Researcher: The target is a ribosomal protein eL8/eL30/eS12/Gadd45 domain-containing protein from a Syntrophomonadaceae bacterium: MGNHTAEKWRALLGFGFRSGKVITGTEATRSLLKKGQARLVWLAENASPRTQREFTQVCEENGVDWIVFSKKEILGLCTGQSPRAVLAIIDHQLARAILRVIRPDMPGK

The starting design is an 84-residue minibinder: SLSESDFEAAYELALEFIEEGISPDEFLSYLERNLSPKEIMEFLRIFLRRLRNIVGKDFSEEEAKAIKKAFKKALKKLEEEESQ

The two are predicted to dock like this:
Amino acid sequence: MGNHTAEKWRALLGFGFRSGKVITGTEATRSLLKKGQARLVWLAENASPRTQREFTQVCEENGVDWIVFSKKEILGLCTGQSPRAVLAIIDHQLARAILRVIRPDMPGK
Amino acid sequence: SLSESDFEAAYELALEFIEEGISPDEFLSYLERNLSPKEIMEFLRIFLRRLRNIVGKDFSEEEAKAIKKAFKKALKKLEEEESQ
């Protein structure tokens, strides 16, 4: 029986990480934002309030899209790593594909 | 062979490239950086088989015609290279 309920965002995230298009961690994400290289910032739902506030504010100031979705434990699993509170997507098409699949009203716009 | 996860990712990326009006050839070049020729052939075969079910849902008939033409050409070329 084929799997018709596979989570598309997990597939995109894993593919993006293996392709070098997903960078994990708060320090790396800050650096990418300063350089104008972050296309999408992804915050875990269970990231600390301080972390969420910092990155949503920086993203808004720099006109970078951001989402709050899934938990840091799951984001870690998708990238073969320990729990990750913050990810940066540096590829335009990957960022757009993720946003389309999750289908959020982009709260940082 | 192409994992189900990698097929799903490549399919969603194809949709995004089409939405932005980026050529199918550019999409194929994007895939070449991440997938082997055999994986690309497998993706193309599955995609072309499913194309009829997704026209009108994910993209227009005109987009589907352009994609079909480019993907069939790419698949034929890869198949000829594998027969060497």
């Amino acid at each position: 029986m084929g799997n018709h309920t596979a989570e598309k965002w997990r597939a995109l995230l894993g593919f993006g990480f293996r392709s070098g298009k997903v960078i994990t961690g708060t320090e790396a994400t800050r650096s990418l934002l300063k350089k104008g290289q972050a296309r999408l910032v992804w915050l875990a739902e269970n990231a600390s309030p301080r972390t969420q506030r910092e990155f949503t504010q920086v993203c808004e100031e720099n006109g970078v899209d951001w989402i709050v979705f899934s938990k840091k434990e799951i984001l870690g699993l998708c990238t073969g790593q320990s729990p990750r509170a913050v990810l940066a997507i540096i590829d335009h098409q990957l960022a757009r594909a993720i946003l389309r699949v999750i289908r959020p009203d982009m709260p940082g716009k | 062979s192409l994992s189900e996860s990698d097929f799903e990712a490549a399919y969603e990326l194809a949709l995004e490239f089409i939405e932005e009006g980026i050529s199918p050839d550019e999409f194929l070049s994007y895939l070449e950086r991440n997938l082997s020729p055999k994986e690309i052939m497998e993706f193309l075969r599955i995609f072309l088989r499913r194309l009829r079910n997704i026209v009108g849902k994910d993209f227009s008939e005109e987009e589907a015609k352009a994609i079909k033409k480019a993907f069939k050409k790419a698949l034929k070329k890869l198949e000829e290279e594998e027969s060497q």

What does the site look like?

Modeller: The binder's first helix lays Ala9 and Leu13 on a hydrophobic patch formed by target Ala11, Leu12, Phe15 and Leu94. Around it, binder Asp6, Glu12 and Glu16 form salt bridges with target Arg18, Lys8 and Arg100, respectively. Binder Tyr30, Asn34 and Leu35 add contacts from the second helix and following loop. All structures and outcomes here are computed predictions, not measurements, and real binding may differ.

Researcher: What does D6P+E20R do to the binder?

Modeller: This candidate ranks far lower than its parent, the starting design, and has no reliable placement on the target. Proline removes the charge that pairs with target Arg18, while arginine replaces a glutamate hydrogen-bonded to target His92 and Gln93. Either mutation could be responsible.

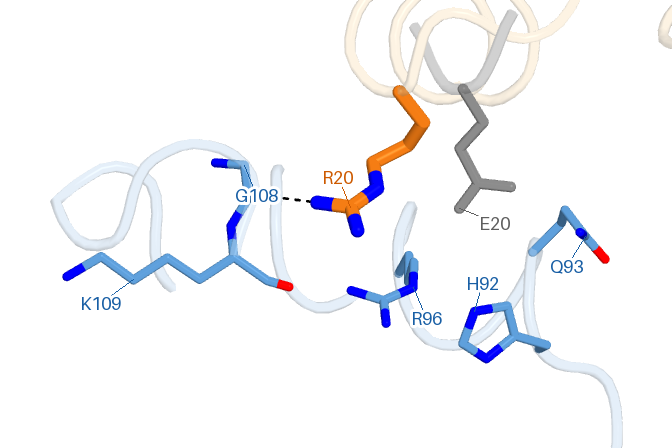
E20R near target His92, Gln93 and Arg96, with the old side chain gray, the new one orange and target residues blue. The close-ups each come from a single predicted structure, whose polar contacts are dashed; the text follows the consensus of the predictions, so the two can differ.

Researcher: And E20L?

Modeller: It is predicted to bind much worse. Leucine trades those hydrogen bonds for packing against target Arg96, and binder Leu13 shifts from target Gln93 to Leu12. A greasy side chain may be poorly suited to this polar edge.

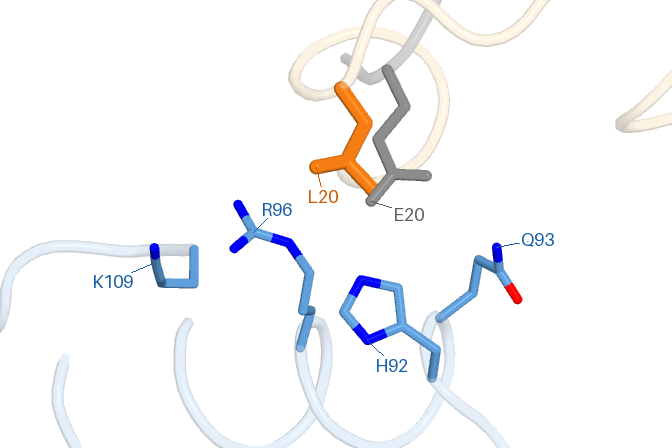
E20L beside target His92, Gln93 and Arg96.

Researcher: What about E12D?

Modeller: The modelled interface deteriorates sharply. Aspartate keeps the salt bridge with target Lys8 but loses glutamate's packing against target Lys8 and Leu12. It is one methylene shorter, which suggests that reach matters even when charge is preserved.

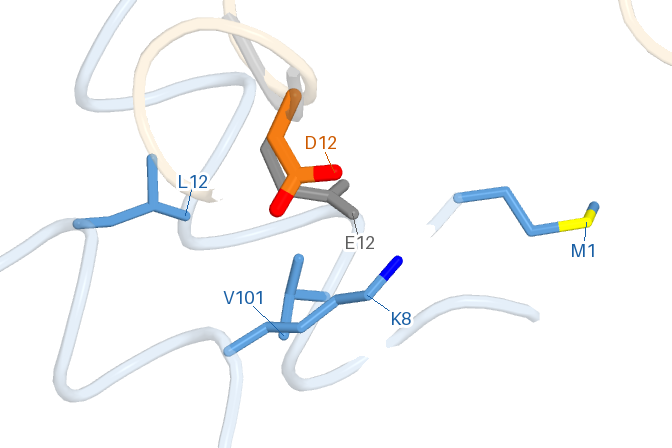
E12D with target Lys8, Leu12 and Val101.

Researcher: How does E12F fare?

Modeller: It ranks lower. The ring rests against target Lys8 but cannot form the salt bridge, and the contact with target Leu12 goes too. Bulk seems a poor substitute for a long acidic side chain.

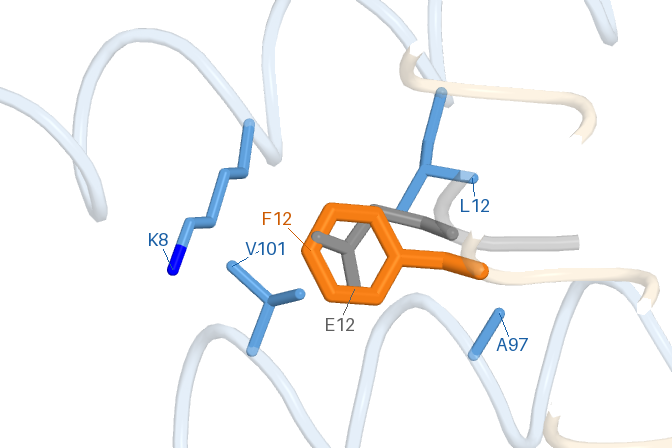
E12F with target Lys8, Leu12 and Ala97.

Researcher: What happens with E20S?

Modeller: It is predicted to improve binding, and this candidate becomes the parent. The contacts don't explain why: serine has no persistent target partner, binder Leu13 leaves target Gln93, and binder Asn34 loses its hydrogen bond to target Ser19. Glutamate's hydrogen bonds appear dispensable, so their loss alone is unlikely to explain the leucine result.

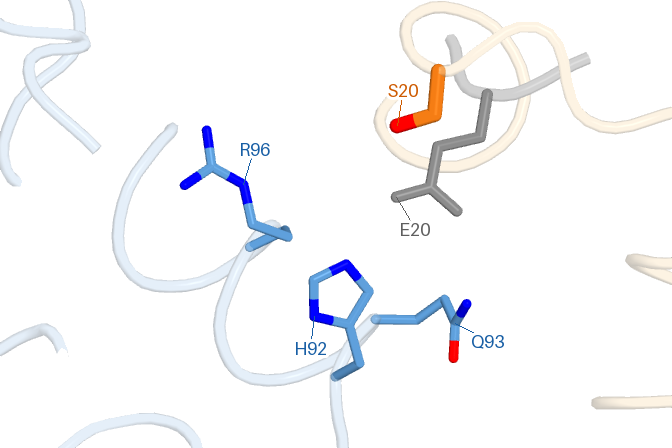
E20S beside target His92, Gln93 and Arg96.

Researcher: And D6A on that parent?

Modeller: By the model, it is much less likely to bind. The salt bridge with target Arg18 disappears, and alanine makes no lasting contact in its place. That charge pair probably anchors this end of the helix.

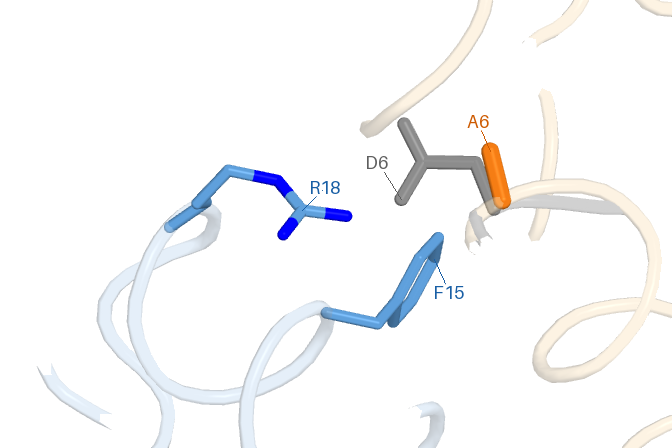
D6A near target Phe15 and Arg18.

Researcher: What does E12F do with binder Ser20 present?

Modeller: It ranks far lower. In this parent, Glu12 forms salt bridges with both target Lys8 and Arg100 and packs against target Lys8 and Leu12. Phenylalanine retains only the Lys8 packing. Losing the additional bridge may account for the steeper penalty.

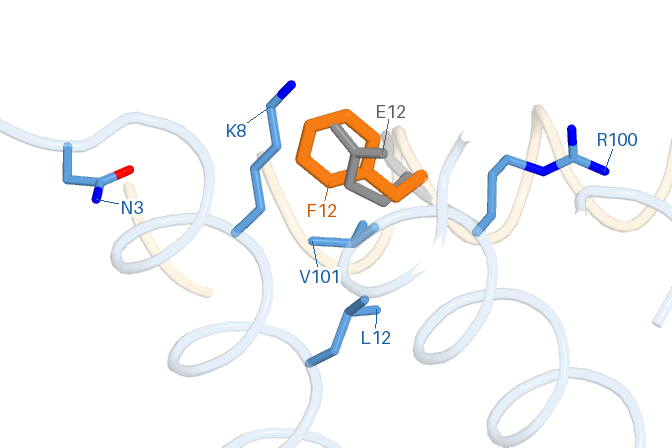
E12F among target Lys8, Leu12 and Arg100.

Researcher: How about L13F+F17W?

Modeller: The pair is predicted to impair binding severely. In the parent, Leu13 sits against target Phe15 and Leu94, and binder Phe17 against target Gln93. With both enlarged, no dependable bound arrangement emerges. Crowding is plausible, though neither mutation can be singled out.

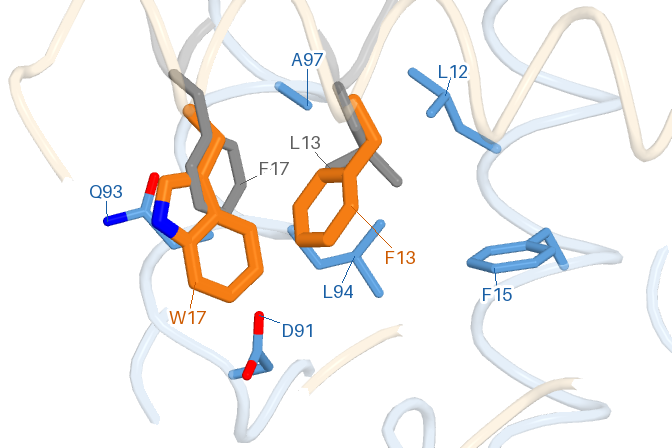
L13F+F17W with target Phe15, Gln93 and Leu94.

Researcher: And L15F?

Modeller: Predicted binding is much worse. Like leucine, the new ring lies against target Arg100, and binder Asn34 even regains its hydrogen bond to target Ser19. These contacts leave the drop unexplained.

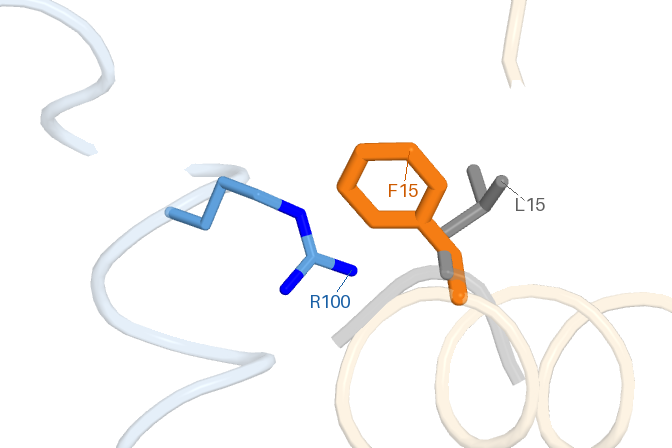
L15F beside target Arg100.

Researcher: What comes of L15Q+F17L?

Modeller: That candidate is far less likely to bind, by the model, and its position on the target is uncertain. Glutamine makes the side chain beside target Arg100 polar, while leucine removes the ring against target Gln93. Either change could weaken packing.

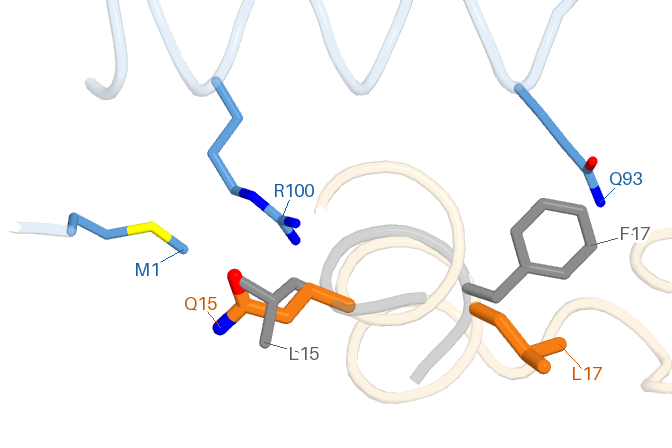
L15Q+F17L near target Gln93 and Arg100.

Researcher: What about E12P+L15F?

Modeller: The modelled interface deteriorates greatly. Proline loses the bridges to target Lys8 and Arg100 and only grazes target Leu12. Binder Phe15 has no stable target contact, and binder Asn34 loses the parent's hydrogen bond to target Lys21. Proline may also distort the helix, but L15F is already costly alone.

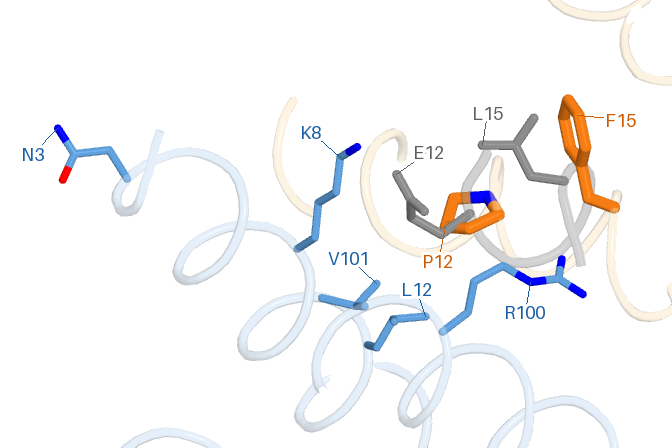
E12P+L15F with target Lys8, Leu12 and Arg100.

Researcher: And E12Y+L13M?

Modeller: It ranks far below the parent. Tyrosine preserves packing with target Lys8 and Leu12 but neither salt bridge. Methionine keeps target Leu94 and exchanges target Phe15 for Leu12 and Gln93. Binder Tyr30 also loses packing with target Lys21 and Asp91, and binder Asn34 its bond to Lys21. Lost charge may contribute, though the mutations aren't separated.

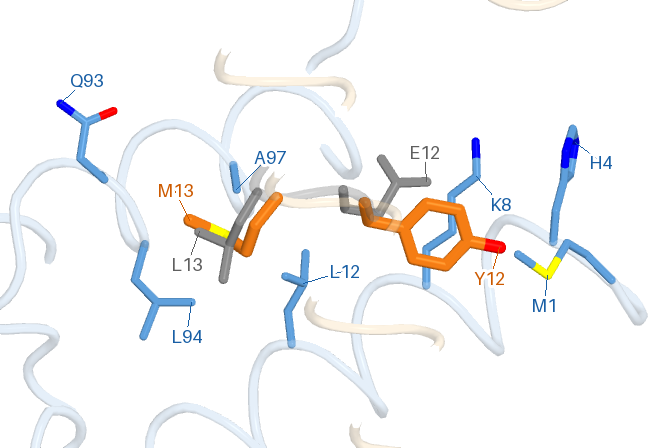
E12Y+L13M among target Lys8, Leu12, Gln93 and Leu94.

Researcher: How does E16M fare?

Modeller: The modelled interface improves, so Met16 joins Ser20 in the parent. Just before this mutation, binder Glu16 packs against target Arg96 and Ala97 without its original salt bridge. Methionine keeps those contacts and adds target Gln93 and Arg100. Its flexible, nonpolar chain probably suits alanine and the arginines' hydrocarbon stems. Binder Leu13 also gains target Ala97, while binder Tyr30 swaps target Lys21 for Gln93.

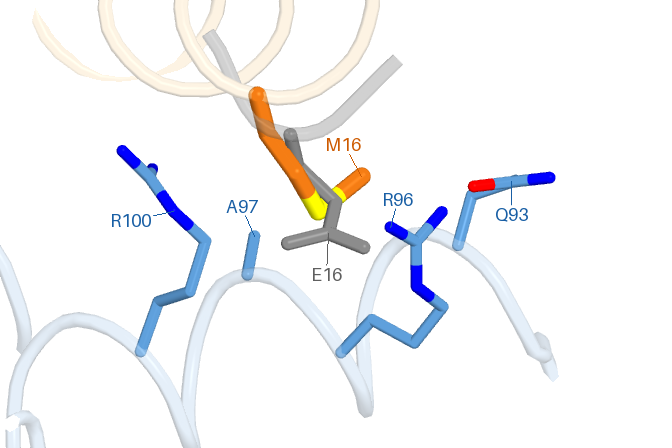
E16M with target Gln93, Arg96, Ala97 and Arg100.

Researcher: What does S5G+M16K do?

Modeller: It is predicted to bind far worse, with no trustworthy bound structure. Lysine would put a positive charge where methionine nestles against target Arg96 and Arg100. Binder Ser5 only brushes target Ala11 and Arg18, but glycine could loosen the helix, so both remain suspects.

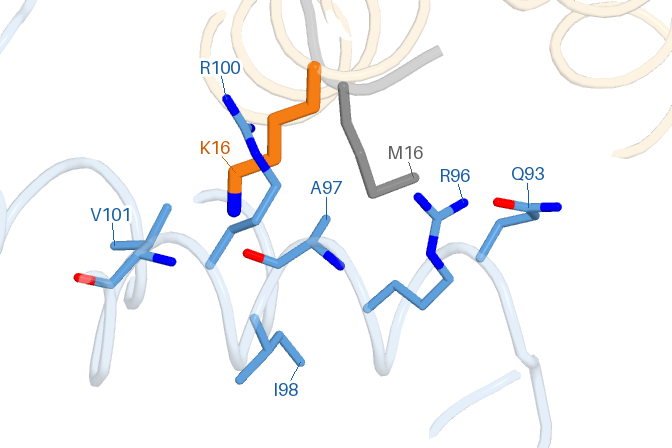
M16K laid onto the parent's pose, near target Arg96, Ala97 and Arg100.

Researcher: And E8L+L15K?

Modeller: This candidate ranks higher and becomes the parent. Binder Glu8 hardly reaches target Ala11, whereas leucine packs against target Glu7, Lys8 and Ala11. Binder Leu15 has no consistent contact by now, and the replacing lysine sits near target Lys8 and Arg100, which share its charge. The new packing may outweigh some repulsion, but neither mutation is tested alone.

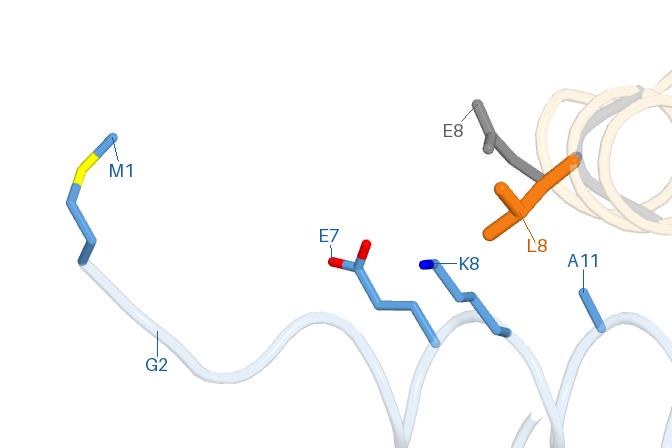
E8L beside target Glu7, Lys8 and Ala11.

Researcher: What about the reversal, S20E?

Modeller: The ranking is essentially unchanged, and the parent keeps serine. Ser20 now hydrogen-bonds to target Arg96; glutamate instead forms salt bridges with target Arg96 and Arg100, and binder Lys15 is no longer close to Arg100. Those attractive-looking changes bring no net gain, and serine's earlier advantage seems to depend on its surroundings.

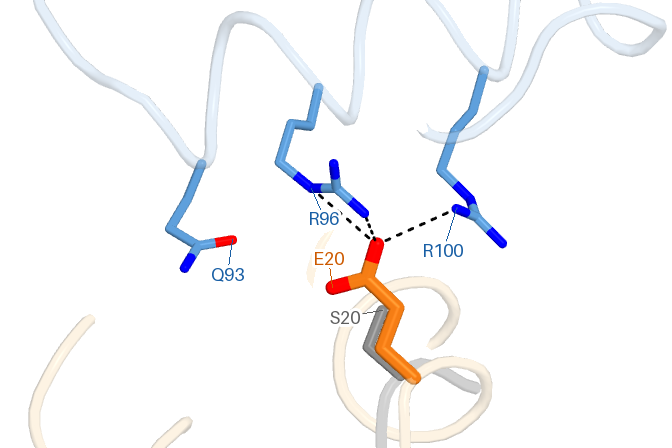
S20E with target Gln93, Arg96 and Arg100.

Researcher: And E19V?

Modeller: It is predicted to impair binding. Glutamate's salt bridge with target Arg100 gives way to a glancing contact. Binder Glu12 also loses its bridge to Arg100, though it gains packing against target Leu12. That arginine appears to favor acidic partners.

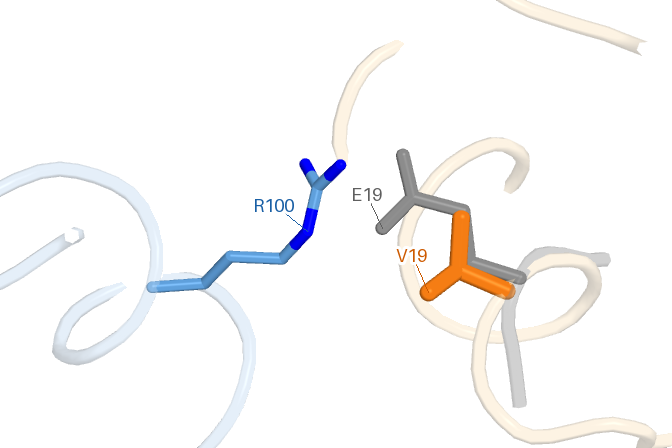
E19V beside target Arg100.

Researcher: Which design is best overall?

Modeller: The one carrying E8L+L15K+E16M+E20S, which ranks far higher than the start and has a confidently predicted interface: SLSESDFLAAYELAKMFIESGISPDEFLSYLERNLSPKEIMEFLRIFLRRLRNIVGKDFSEEEAKAIKKAFKKALKKLEEEESQ

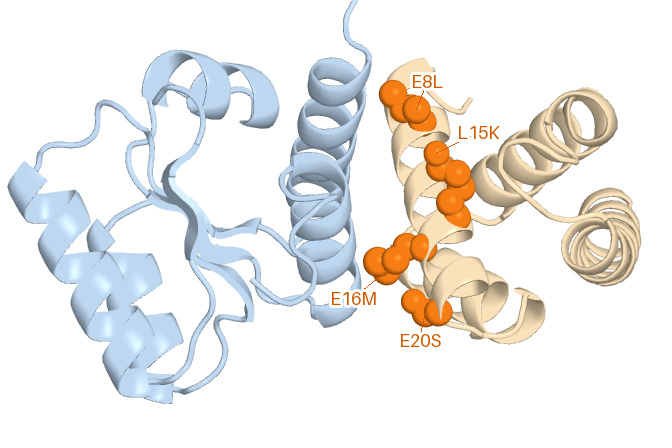
The final complex, with the target pale blue, the binder pale orange and side chains that differ from the start as orange spheres.

Researcher: So what does this target want from a binder?

Modeller: The predictions favor a helix with a nonpolar face bordered by acids. Binder Asp6 pairs with target Arg18, Glu12 with target Lys8 and Arg100, and Glu19 with target Arg100. Position 12 seems to need glutamate's length as well as its charge.

On the nonpolar face, binder Ala9 and Leu13 cover target Leu12 and Phe15, while binder Met16 lies across target Gln93, Arg96, Ala97 and Arg100. Binder Phe17 meets target Gln93, and Leu8, favored together with Lys15, extends the packing toward target Glu7. Binder Tyr30 contacts target Asp91, and Asn34 and Leu35 contact target Phe15, although alternatives at those positions are untested. Binder position 20 accepts polar serine or glutamate in the final setting.

The predictions disfavor removing the acids at binder positions 6, 12 and 19, or placing leucine at 20 or phenylalanine at 15. Proline or glycine in the first helix, larger aromatics at 13 and 17, and lysine at 16 also look risky, though that evidence comes only from paired mutations.